Mutations in a minibinder against an HxlR-type helix-turn-helix protein

The target is an HTH hxlR-type domain-containing protein from Actinomycetes.

Target sequence: MTDPAARFDPVCPSGIAPIRIGDKWTAMVISLLAQEPMRYSTIRAQIGPVTAKVLTTALRDLERDGFVARTEHPGPPRSVHYALTELGRTLLPAIALAVRWAHDHLGAMLDAQEAYDREHARQGRVDLR

Starting binder: SSRELLKEMAYFNSIFDMNQVLDKIKNENEEAYKILKKILKIAMSDDAGSEESIKELEKLFEEFLKILEKMGREDLKEDFEIAKDLLKLGLSQ

Modelled complex:
Amino acid sequence: MTDPAARFDPVCPSGIAPIRIGDKWTAMVISLLAQEPMRYSTIRAQIGPVTAKVLTTALRDLERDGFVARTEHPGPPRSVHYALTELGRTLLPAIALAVRWAHDHLGAMLDAQEAYDREHARQGRVDLR
Amino acid sequence: SSRELLKEMAYFNSIFDMNQVLDKIKNENEEAYKILKKILKIAMSDDAGSEESIKELEKLFEEFLKILEKMGREDLKEDFEIAKDLLKLGLSQ
């Protein structure tokens, strides 16, 4: 049976879109590289708490998706730089919008969460006052 | 600027990460819950970056990490360390 829909998950193709890069490290790498191309060690130093394994994975995923270009420069010493592609730069407005939303609305979201938890805690669980 | 965007992302990611830790402990330890709630309240206040707020946060970070250690929750301790460092990045000048 050759069902194209079964071989081609509609979520999977559209899931390559920015929504699937909701990992905080991936978005932070994109934001950092908006400033300038950088070497791996510079990216890691500036993001700080990221581990080498996590950063390497994020950079490979971004390169695979066409958002980041990895460029090797021959010579002594040989160097590698990562830079946003034109496609990668199209993510910056979406990231900025998400940050704006958090600035404007995160407090209200957390208040709603607390109110929900307080109401449901009254049904027999820990009083967190 | 792109540097400010990175700091804002670090800040909000720290709040989201701490809230995830809060959710995991809310029914496990009342003292831990209250301390993390206080951390979040200070971190989200208008003067979070002030010298006074940073000093209080550092004290609360130490208290919270000690409680997580007593709970045997090394997984949450690691998660919180990352969130703490992201908060410091987000509040840095």

All structures and binding effects here were computed and would need experiments to confirm them.

1. Arg3Glu/Leu5Tyr/Glu8Asp/Ala10Gly changed helix 1 of the starting binder, the first reference (the best design so far). Leu5 had packed on target Ser31, Ile95 and Val99, and Glu8 on Val99, while Arg3 and Ala10 grazed target Gln35 and Met28, respectively. The predicted takeaway was that binding deteriorated sharply. No reliable pose emerged. Crowding by tyrosine or a helix loosened by glycine may have contributed, but neither was isolated.

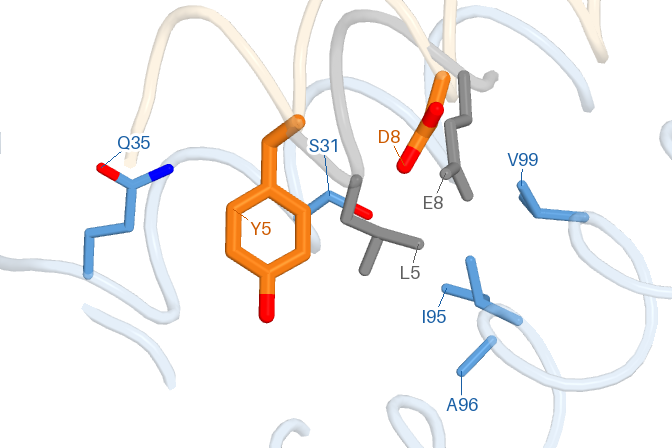
Leu5Tyr and Glu8Asp with target Ser31, Ile95 and Val99; in close-ups, old side chains are gray, new ones orange and target residues blue. These views use one predicted model apiece and draw its polar contacts as dashes; the description keeps to bonds found in a majority of the models.

2. Glu30Gln/Tyr33Trp altered binder helix 2, where Glu30 had brushed target Leu128 and Tyr33 had no persistent partner. What the pair produced was essentially unaltered predicted binding. Neither new side chain held a target contact, so there was probably little to gain or lose in this pose.

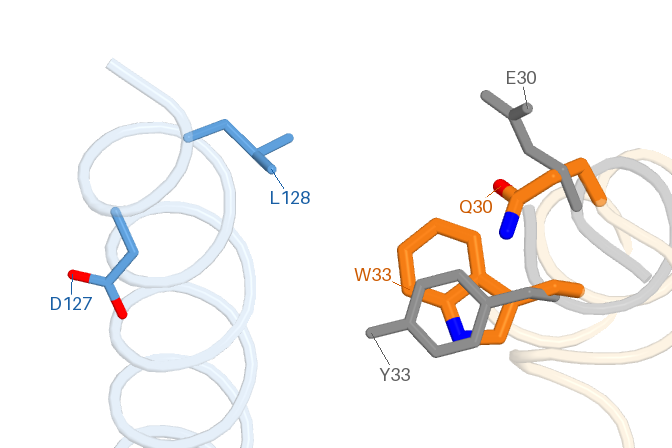
Glu30Gln and Tyr33Trp with target Asp127 and Leu128.

3. Ile15Val/Lys34Gln shortened a helix 1 residue resting on target Leu106 and neutralized a helix 2 residue with no lasting contact. With both mutations, the modelled complex was about as stable as before. Val15 still reached Leu106, suggesting that a smaller hydrophobic group sufficed. Gln34 stayed unengaged, and binder Ser2 gained a hydrogen bond to the target backbone at Gln35.

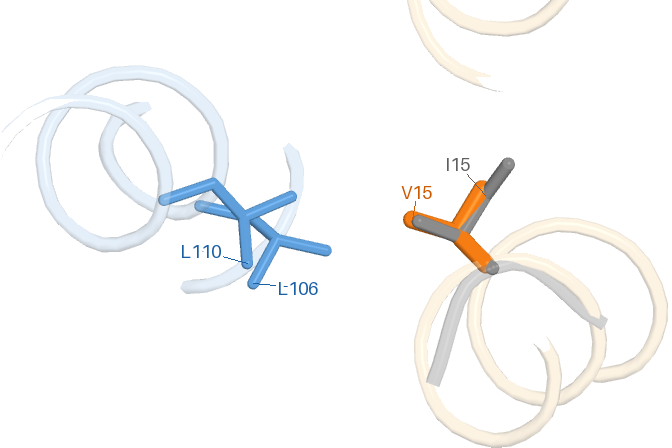
Ile15Val with target Leu106 and Leu110.

4. Arg3Trp/Phe12Arg/Ile15Thr/Phe16Trp reworked helix 1. Phe12 had lain against target Val99, Ala102, His103 and Leu106, Ile15 against Leu106, and Phe16 against Leu106 and Met109; Arg3 only skimmed Gln35. This binder was predicted to grip the target far worse. It had no dependable pose. Placing a charge and a hydroxyl on a largely hydrophobic patch was a plausible cause, though the tryptophans could also have interfered.

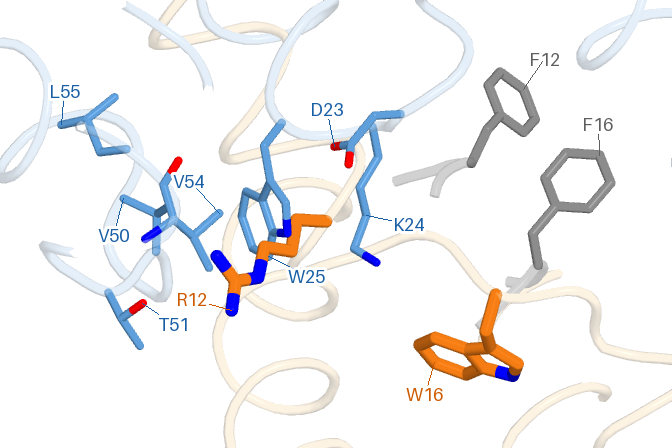
Phe16Trp and Phe12Arg, with the variant laid onto the earlier design's pose, and target residues including Lys24, Trp25 and Val50.

5. Asn13Thr replaced a helix 1 residue that packed on target Lys24. The design ranked alongside the reference in predicted binding. Thr13 touched both Lys24 and Met28, but binder Met9 traded target Ala27 and Met28 for Val99, and binder Leu86 lost target Trp25. The gains and losses may have cancelled.

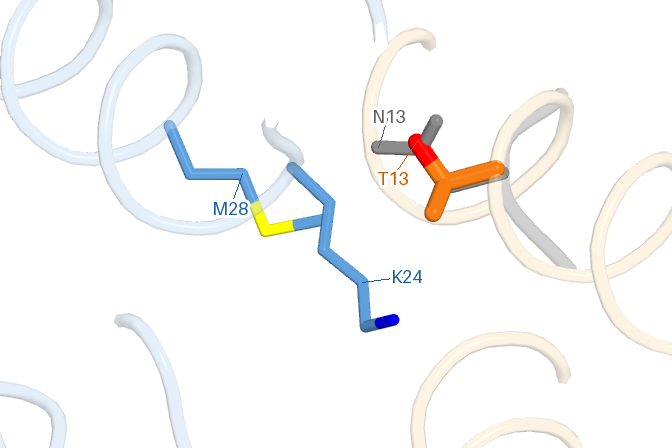
Asn13Thr with target Lys24 and Met28.

6. Phe16Asn removed the helix 1 ring that lay on target Leu106 and Met109. The computed takeaway was that binding held steady. Asn16 made no lasting contact, which implied that the ring's packing had contributed little.

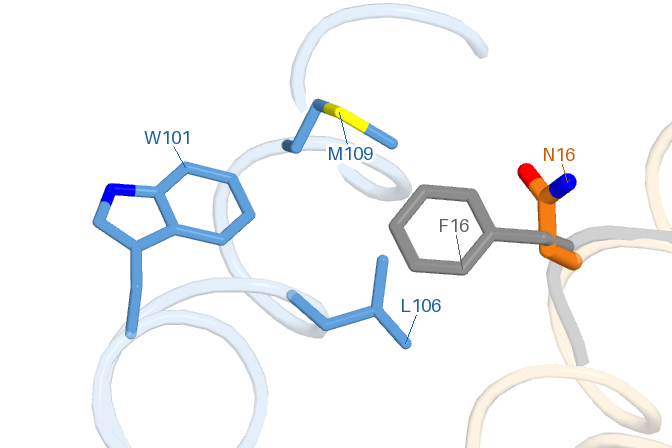
Phe16Asn with target Trp101, Leu106 and Met109.

7. Leu6Phe enlarged a helix 1 residue that had packed only on target Met28. It produced much tighter predicted binding, and this design became the reference. Phe6 reached target Met28, Ser31, Leu32 and Ile47, so the broad ring probably filled a hydrophobic hollow that leucine had left partly empty. Nearby, binder Arg3 settled on target Gln35, Leu5 added Ala96, and Glu8 hydrogen-bonded to His103, although binder Met9 lost Ala27 and Met28.

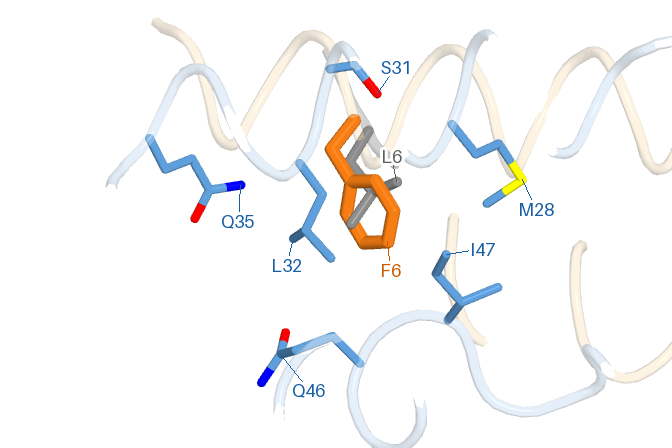
Leu6Phe with target Met28, Ser31, Leu32 and Ile47.

8. Leu5Ala/Phe12Lys/Tyr33Leu/Ile82Gln spanned three binder helices. Leu5 had contacted target Ser31, Ile95, Ala96 and Val99, and Phe12 the patch from Val99 to Leu106. Tyr33 had grazed target Glu114, and Ile82, in helix 4, had packed on Trp25 and Pro49. With these mutations, the complex was expected to be far less stable. Ala5 and Leu33 made no steady contact, and Lys12 kept only Ala102. Gln82 retained its packing and hydrogen-bonded to target Lys24 and the Pro49 backbone, but this apparently could not offset the hydrophobic surface lost from helix 1.

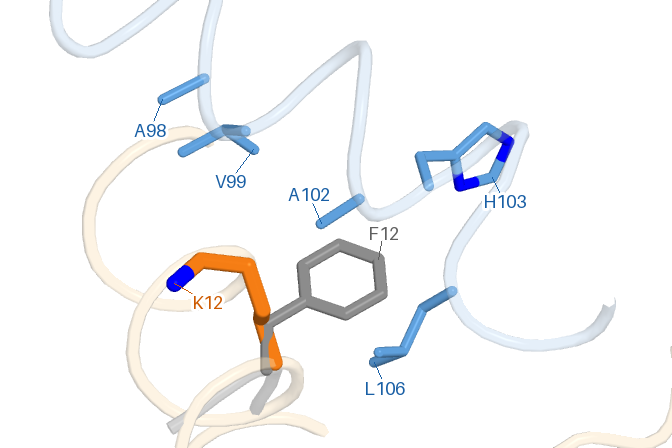
Phe12Lys with target Val99, Ala102, His103 and Leu106.

9. Arg3Asn/Leu5Tyr/Lys37Tyr/Leu86Ala changed both polar and hydrophobic contacts. Arg3 had packed on target Gln35 and hydrogen-bonded to Gln46, Leu5 sat by Ile95 and Val99, and Lys37 formed a salt bridge with Glu114. Leu86 covered target Lys24, Trp25, Met28 and Pro49. The binder gripped the target far worse in the prediction. The pose shifted: Tyr5 lay on target Ser31, Ala34 and Leu92, and Ala86 lost contact. Hydrogen bonds from Asn3 to target Gln35 and Tyr37 to Asp111 did not compensate. Losing either leucine's packing could have mattered.

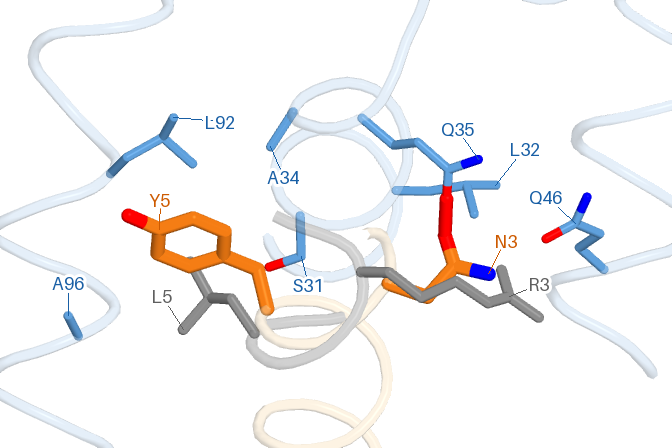
Leu5Tyr and Arg3Asn with target Ser31, Ala34, Gln35, Gln46 and Leu92.

10. Ser2Arg/Leu5Glu put charges near the binder's N-terminus, where Ser2 had touched target Ala34 and Gln35, and Leu5 had touched Ser31, Ile95, Ala96 and Val99. The design ranked below the reference as a predicted binder. Arg2 kept the serine's partners, whereas Glu5 only brushed Ser31, making position 5 the likelier cause.

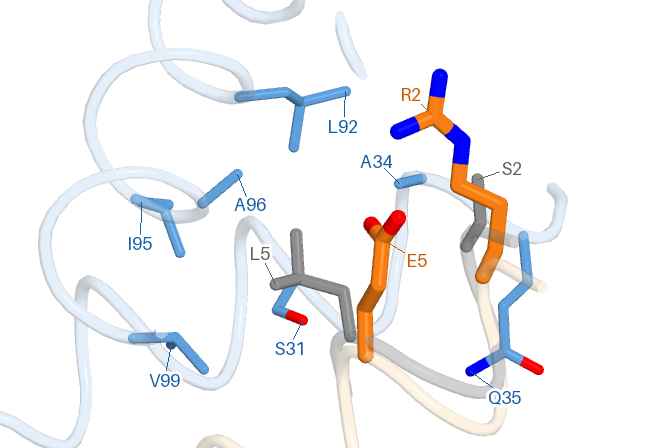
Ser2Arg and Leu5Glu with target Ser31, Ala34, Gln35, Ile95 and Val99.

11. Leu5Glu alone replaced the same leucine, packed on target Ser31, Ile95, Ala96 and Val99. Here the prediction was that binding deteriorated. Glu5 merely grazed Ala96 and, as in design 10, binder Glu8 lost its hydrogen bond to target His103. This mutation was therefore enough to cause a loss, probably because a carboxylate prefers water to a mostly nonpolar surface.

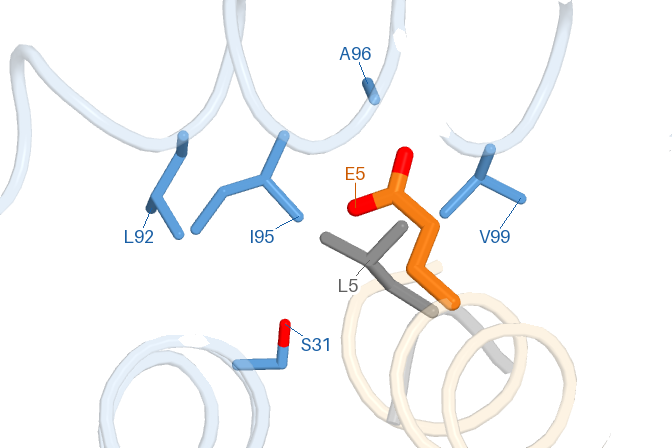
Leu5Glu with target Ser31, Ile95, Ala96 and Val99.

12. Met9Leu/Asn27Asp changed two helix 1 residues: Met9 had packed on target Ile95 and Val99, while Asn27 had no regular partner. The pair produced tighter modelled binding, and both were carried into the new reference. Leu9 kept those contacts and added target Ala27 and Met28; Asp27 remained unengaged. The less flexible leucine may have bridged the two target helices better, though its effect was not separated from that of Asp27.

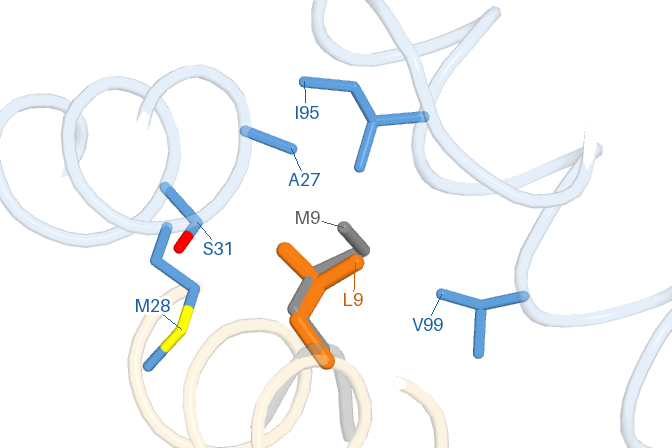
Met9Leu with target Ala27, Met28, Ile95 and Val99.

13. Phe6Leu/Asp85Tyr restored the original residue at position 6 and added a ring to helix 4. Phe6 had packed on target Met28, Leu32 and Ile47, and Asp85 on Pro49. The resulting complex was predicted to be much less stable. Leu6 fell short of Ile47, binder Arg3 lost its bond to target Gln46, and binder Leu86 left Pro49. Tyr85 packed on target Ile47, Gly48 and Pro49 and hydrogen-bonded to the backbone of Ala45 and Gln46. Design 7 pointed to the missing phenylalanine as the main cause, although Tyr85 may have shared in it.

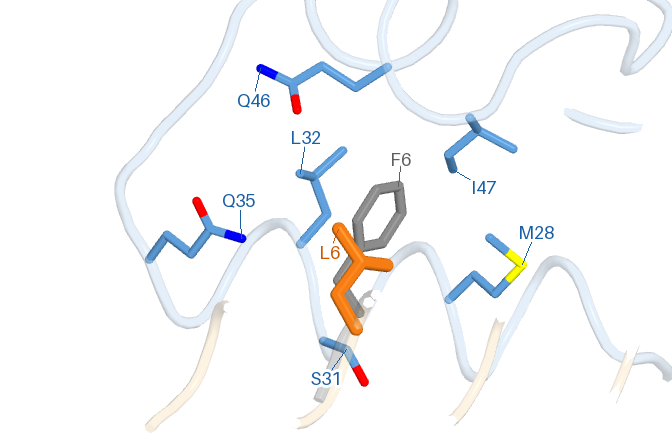
Phe6Leu with target Met28, Leu32 and Ile47.

14. Leu9Gln/Asp17Met/Phe61Met/Gly90Ala altered the leucine spanning target Ala27, Met28, Ile95 and Val99, the aspartate salt-bridged to target Lys24, and two residues without steady contacts. The modelled binder gripped the target about as well as the reference. Gln9 packed on Met28 and Ile95 and hydrogen-bonded to target Ser31 and the Ala27 backbone, which may have paid for burying its amide. Met17 still lay on Lys24, so the salt bridge seemed dispensable here. Met61 and Ala90 stayed out of contact.

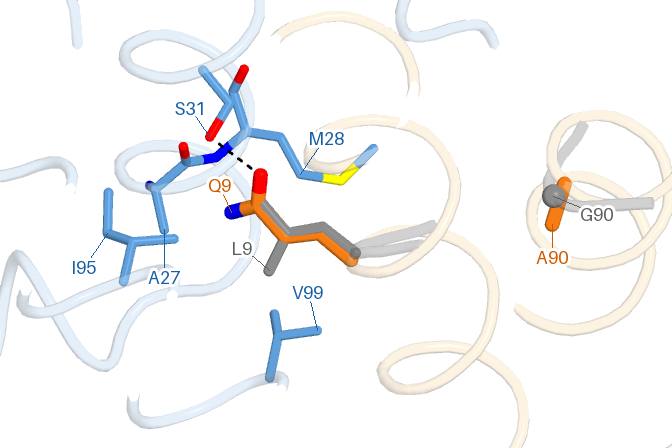
Leu9Gln and Gly90Ala with target Ala27, Met28, Ser31 and Ile95.

15. Ser2Tyr/Leu9Ile/Phe16Tyr/Leu86Trp mostly added bulk. Ser2 had touched target Ala34 and Gln35, Leu9 the site from Ala27 across to Val99, Phe16 target Leu106 and Met109, and Leu86 target Trp25, Met28 and Pro49. The design's predicted binding placed it below the reference. Tyr2 added target Leu92, but Ile9 lost Val99 and Tyr16 disengaged. Trp86 gave up Pro49 for Lys24 and a bond to the Ile47 backbone, while binder Ile82 left Trp25. Since design 14 tolerated losing Val99 and design 6 losing the Phe16 contacts, crowding in helix 4 was one possible explanation.

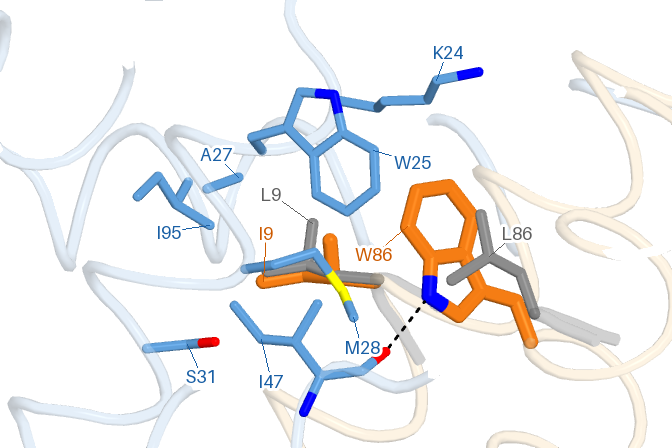
Leu9Ile and Leu86Trp with target Lys24, Trp25, Met28, Ile47 and Ile95.

16. Ser2Leu/Arg3His/Asn13Asp/Lys26His changed polar residues along helix 1. Ser2 had contacted target Ala34 and Gln35, Arg3 target Gln35 and Gln46, and Asn13 target Lys24; Lys26 formed a salt bridge with Asp117. The computed verdict was that binding deteriorated. Leu2 and Asp13 kept their partners, but His3 only skimmed Gln35, and position 26 exchanged its salt bridge for a backbone hydrogen bond with target Arg125. Binder Tyr33 gained a bond to Asp117. The shorter, mostly neutral histidines probably substituted poorly for long, positive side chains.

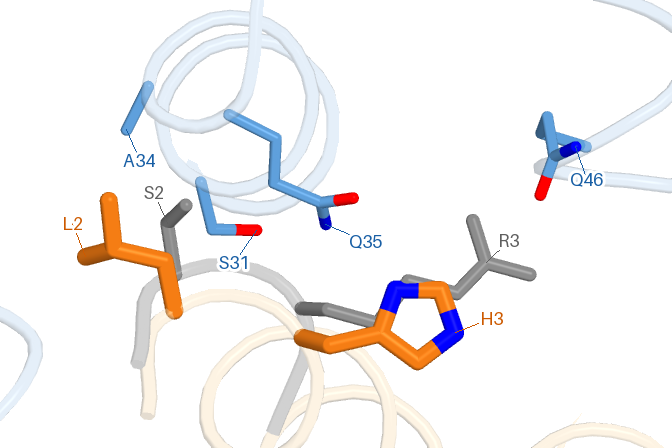
Ser2Leu and Arg3His with target Ala34, Gln35 and Gln46.

17. Lys37Arg replaced the helix 2 lysine salt-bridged to target Glu114. What it produced was effectively unchanged predicted binding, and it was not adopted. Arg37 hydrogen-bonded to target Gln113 and the Leu110 backbone, packed on Gln113 and Glu114, and formed a salt bridge with Asp117. Binder Tyr33 also engaged Asp117, and binder Lys41 paired with Glu114. These polar bonds may have done little more than replace bonds to water.

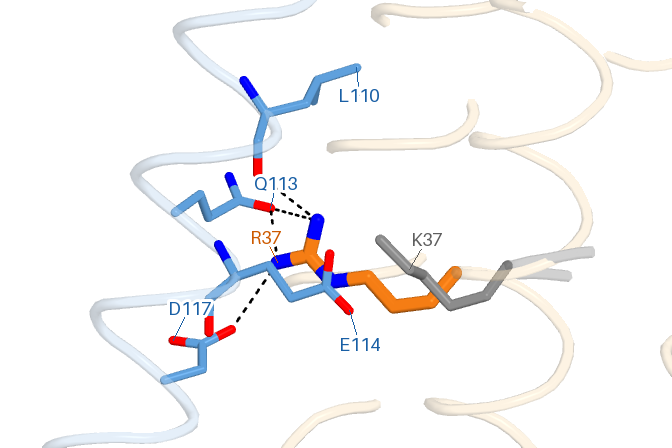
Lys37Arg with target Leu110, Gln113, Glu114 and Asp117.

18. Phe12Tyr/Lys37Arg/Met44Leu/Asp85Glu combined conservative mutations. Phe12 had covered target Val99, Ala102, His103 and Leu106, Lys37 paired with Glu114, Met44 packed on Leu106 and Leu110, and Asp85 touched Pro49. With all four, the modelled complex was more stable, and this design became the reference. Tyr12 and Glu85 kept the same partners, Leu44 only brushed target Gly107 and Leu110, and Arg37 and Tyr33 repeated their network from design 17. As Lys37Arg alone had been neutral, the gain presumably needed at least one of the other mutations, but the contacts did not show which.

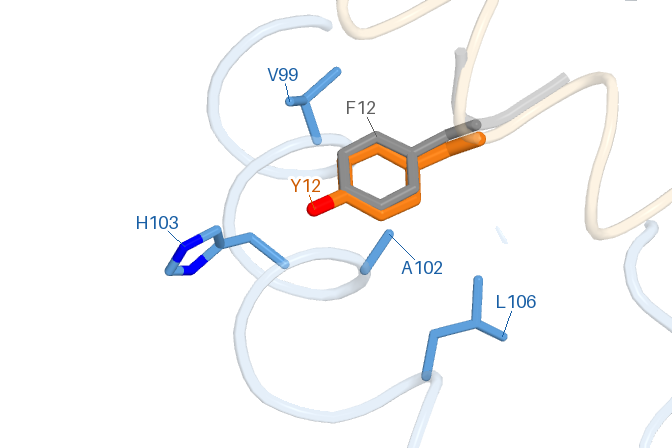
Phe12Tyr with target Val99, Ala102, His103 and Leu106.

19. Tyr33Lys replaced the helix 2 tyrosine that now packed on and hydrogen-bonded to target Asp117. The binder was predicted to grip the target worse. Despite its complementary charge, Lys33 found no steady partner. Binder Arg37 lost its hydrogen bonds to target Leu110 and Gln113, and binder Arg3 its bond to Gln46. The ring may have been bracing Arg37, a role it could not have had in design 2.

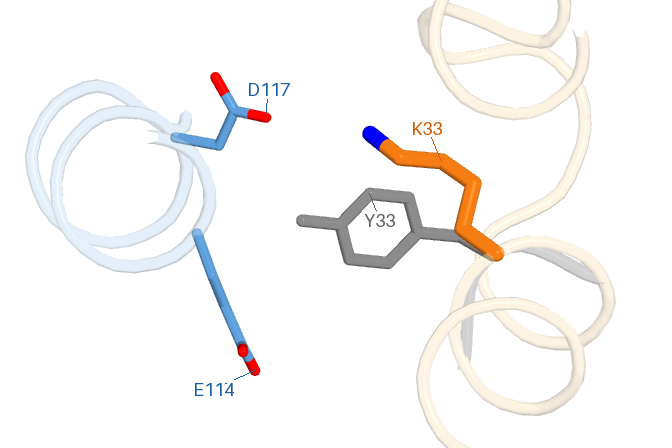
Tyr33Lys with target Glu114 and Asp117.

Design 18 was the best overall, with a confidently modelled interface and far better predicted binding than the start. It carried Leu6Phe, Met9Leu, Phe12Tyr, Asn27Asp, Lys37Arg, Met44Leu and Asp85Glu.

Final binder: SSRELFKELAYYNSIFDMNQVLDKIKDENEEAYKILRKILKIALSDDAGSEESIKELEKLFEEFLKILEKMGREDLKEDFEIAKELLKLGLSQ

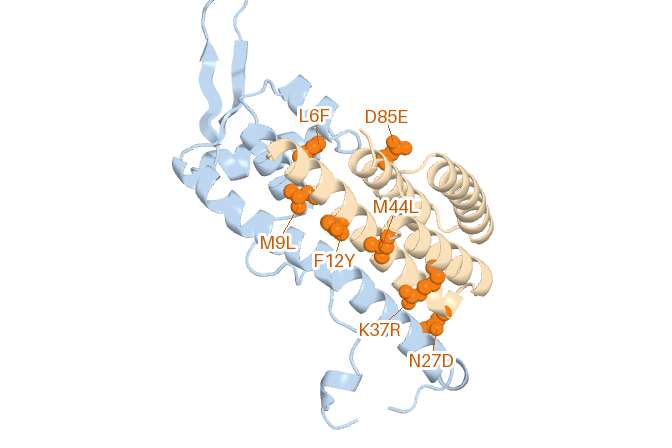
The final complex, with the target pale blue, the binder pale orange and side chains that differ from the start as orange spheres.

The predictions favored a closely fitted hydrophobic face on binder helix 1. The clearest evidence was for phenylalanine at position 6, reaching target Met28, Leu32 and Ile47, and leucine at position 5, against target Ile95, Ala96 and Val99. Combined mutations also supported leucine at binder position 9, where hydrogen-bonded glutamine was tolerated, an aromatic ring at 12 beside target Val99 and Leu106, and medium-sized aliphatic residues at 82 and 86 against target Trp25 and Pro49. At the polar edges, the best design used Arg3 against target Gln46 and Tyr33 with Arg37 against target Asp117. Binder positions 13, 15, 16 and 17 tolerated the substitutions in designs 3, 5, 6 and 14.

The predictions disfavored glutamate at binder position 5 and lysine at 33 beside Arg37. Less conclusively, they argued against shrinking position 6, alanine or tyrosine at 5, a positive charge at 12, alanine or tryptophan at 86, and histidines at 3 and 26. Added hydrogen bonds did not rescue designs that gave up the central packing.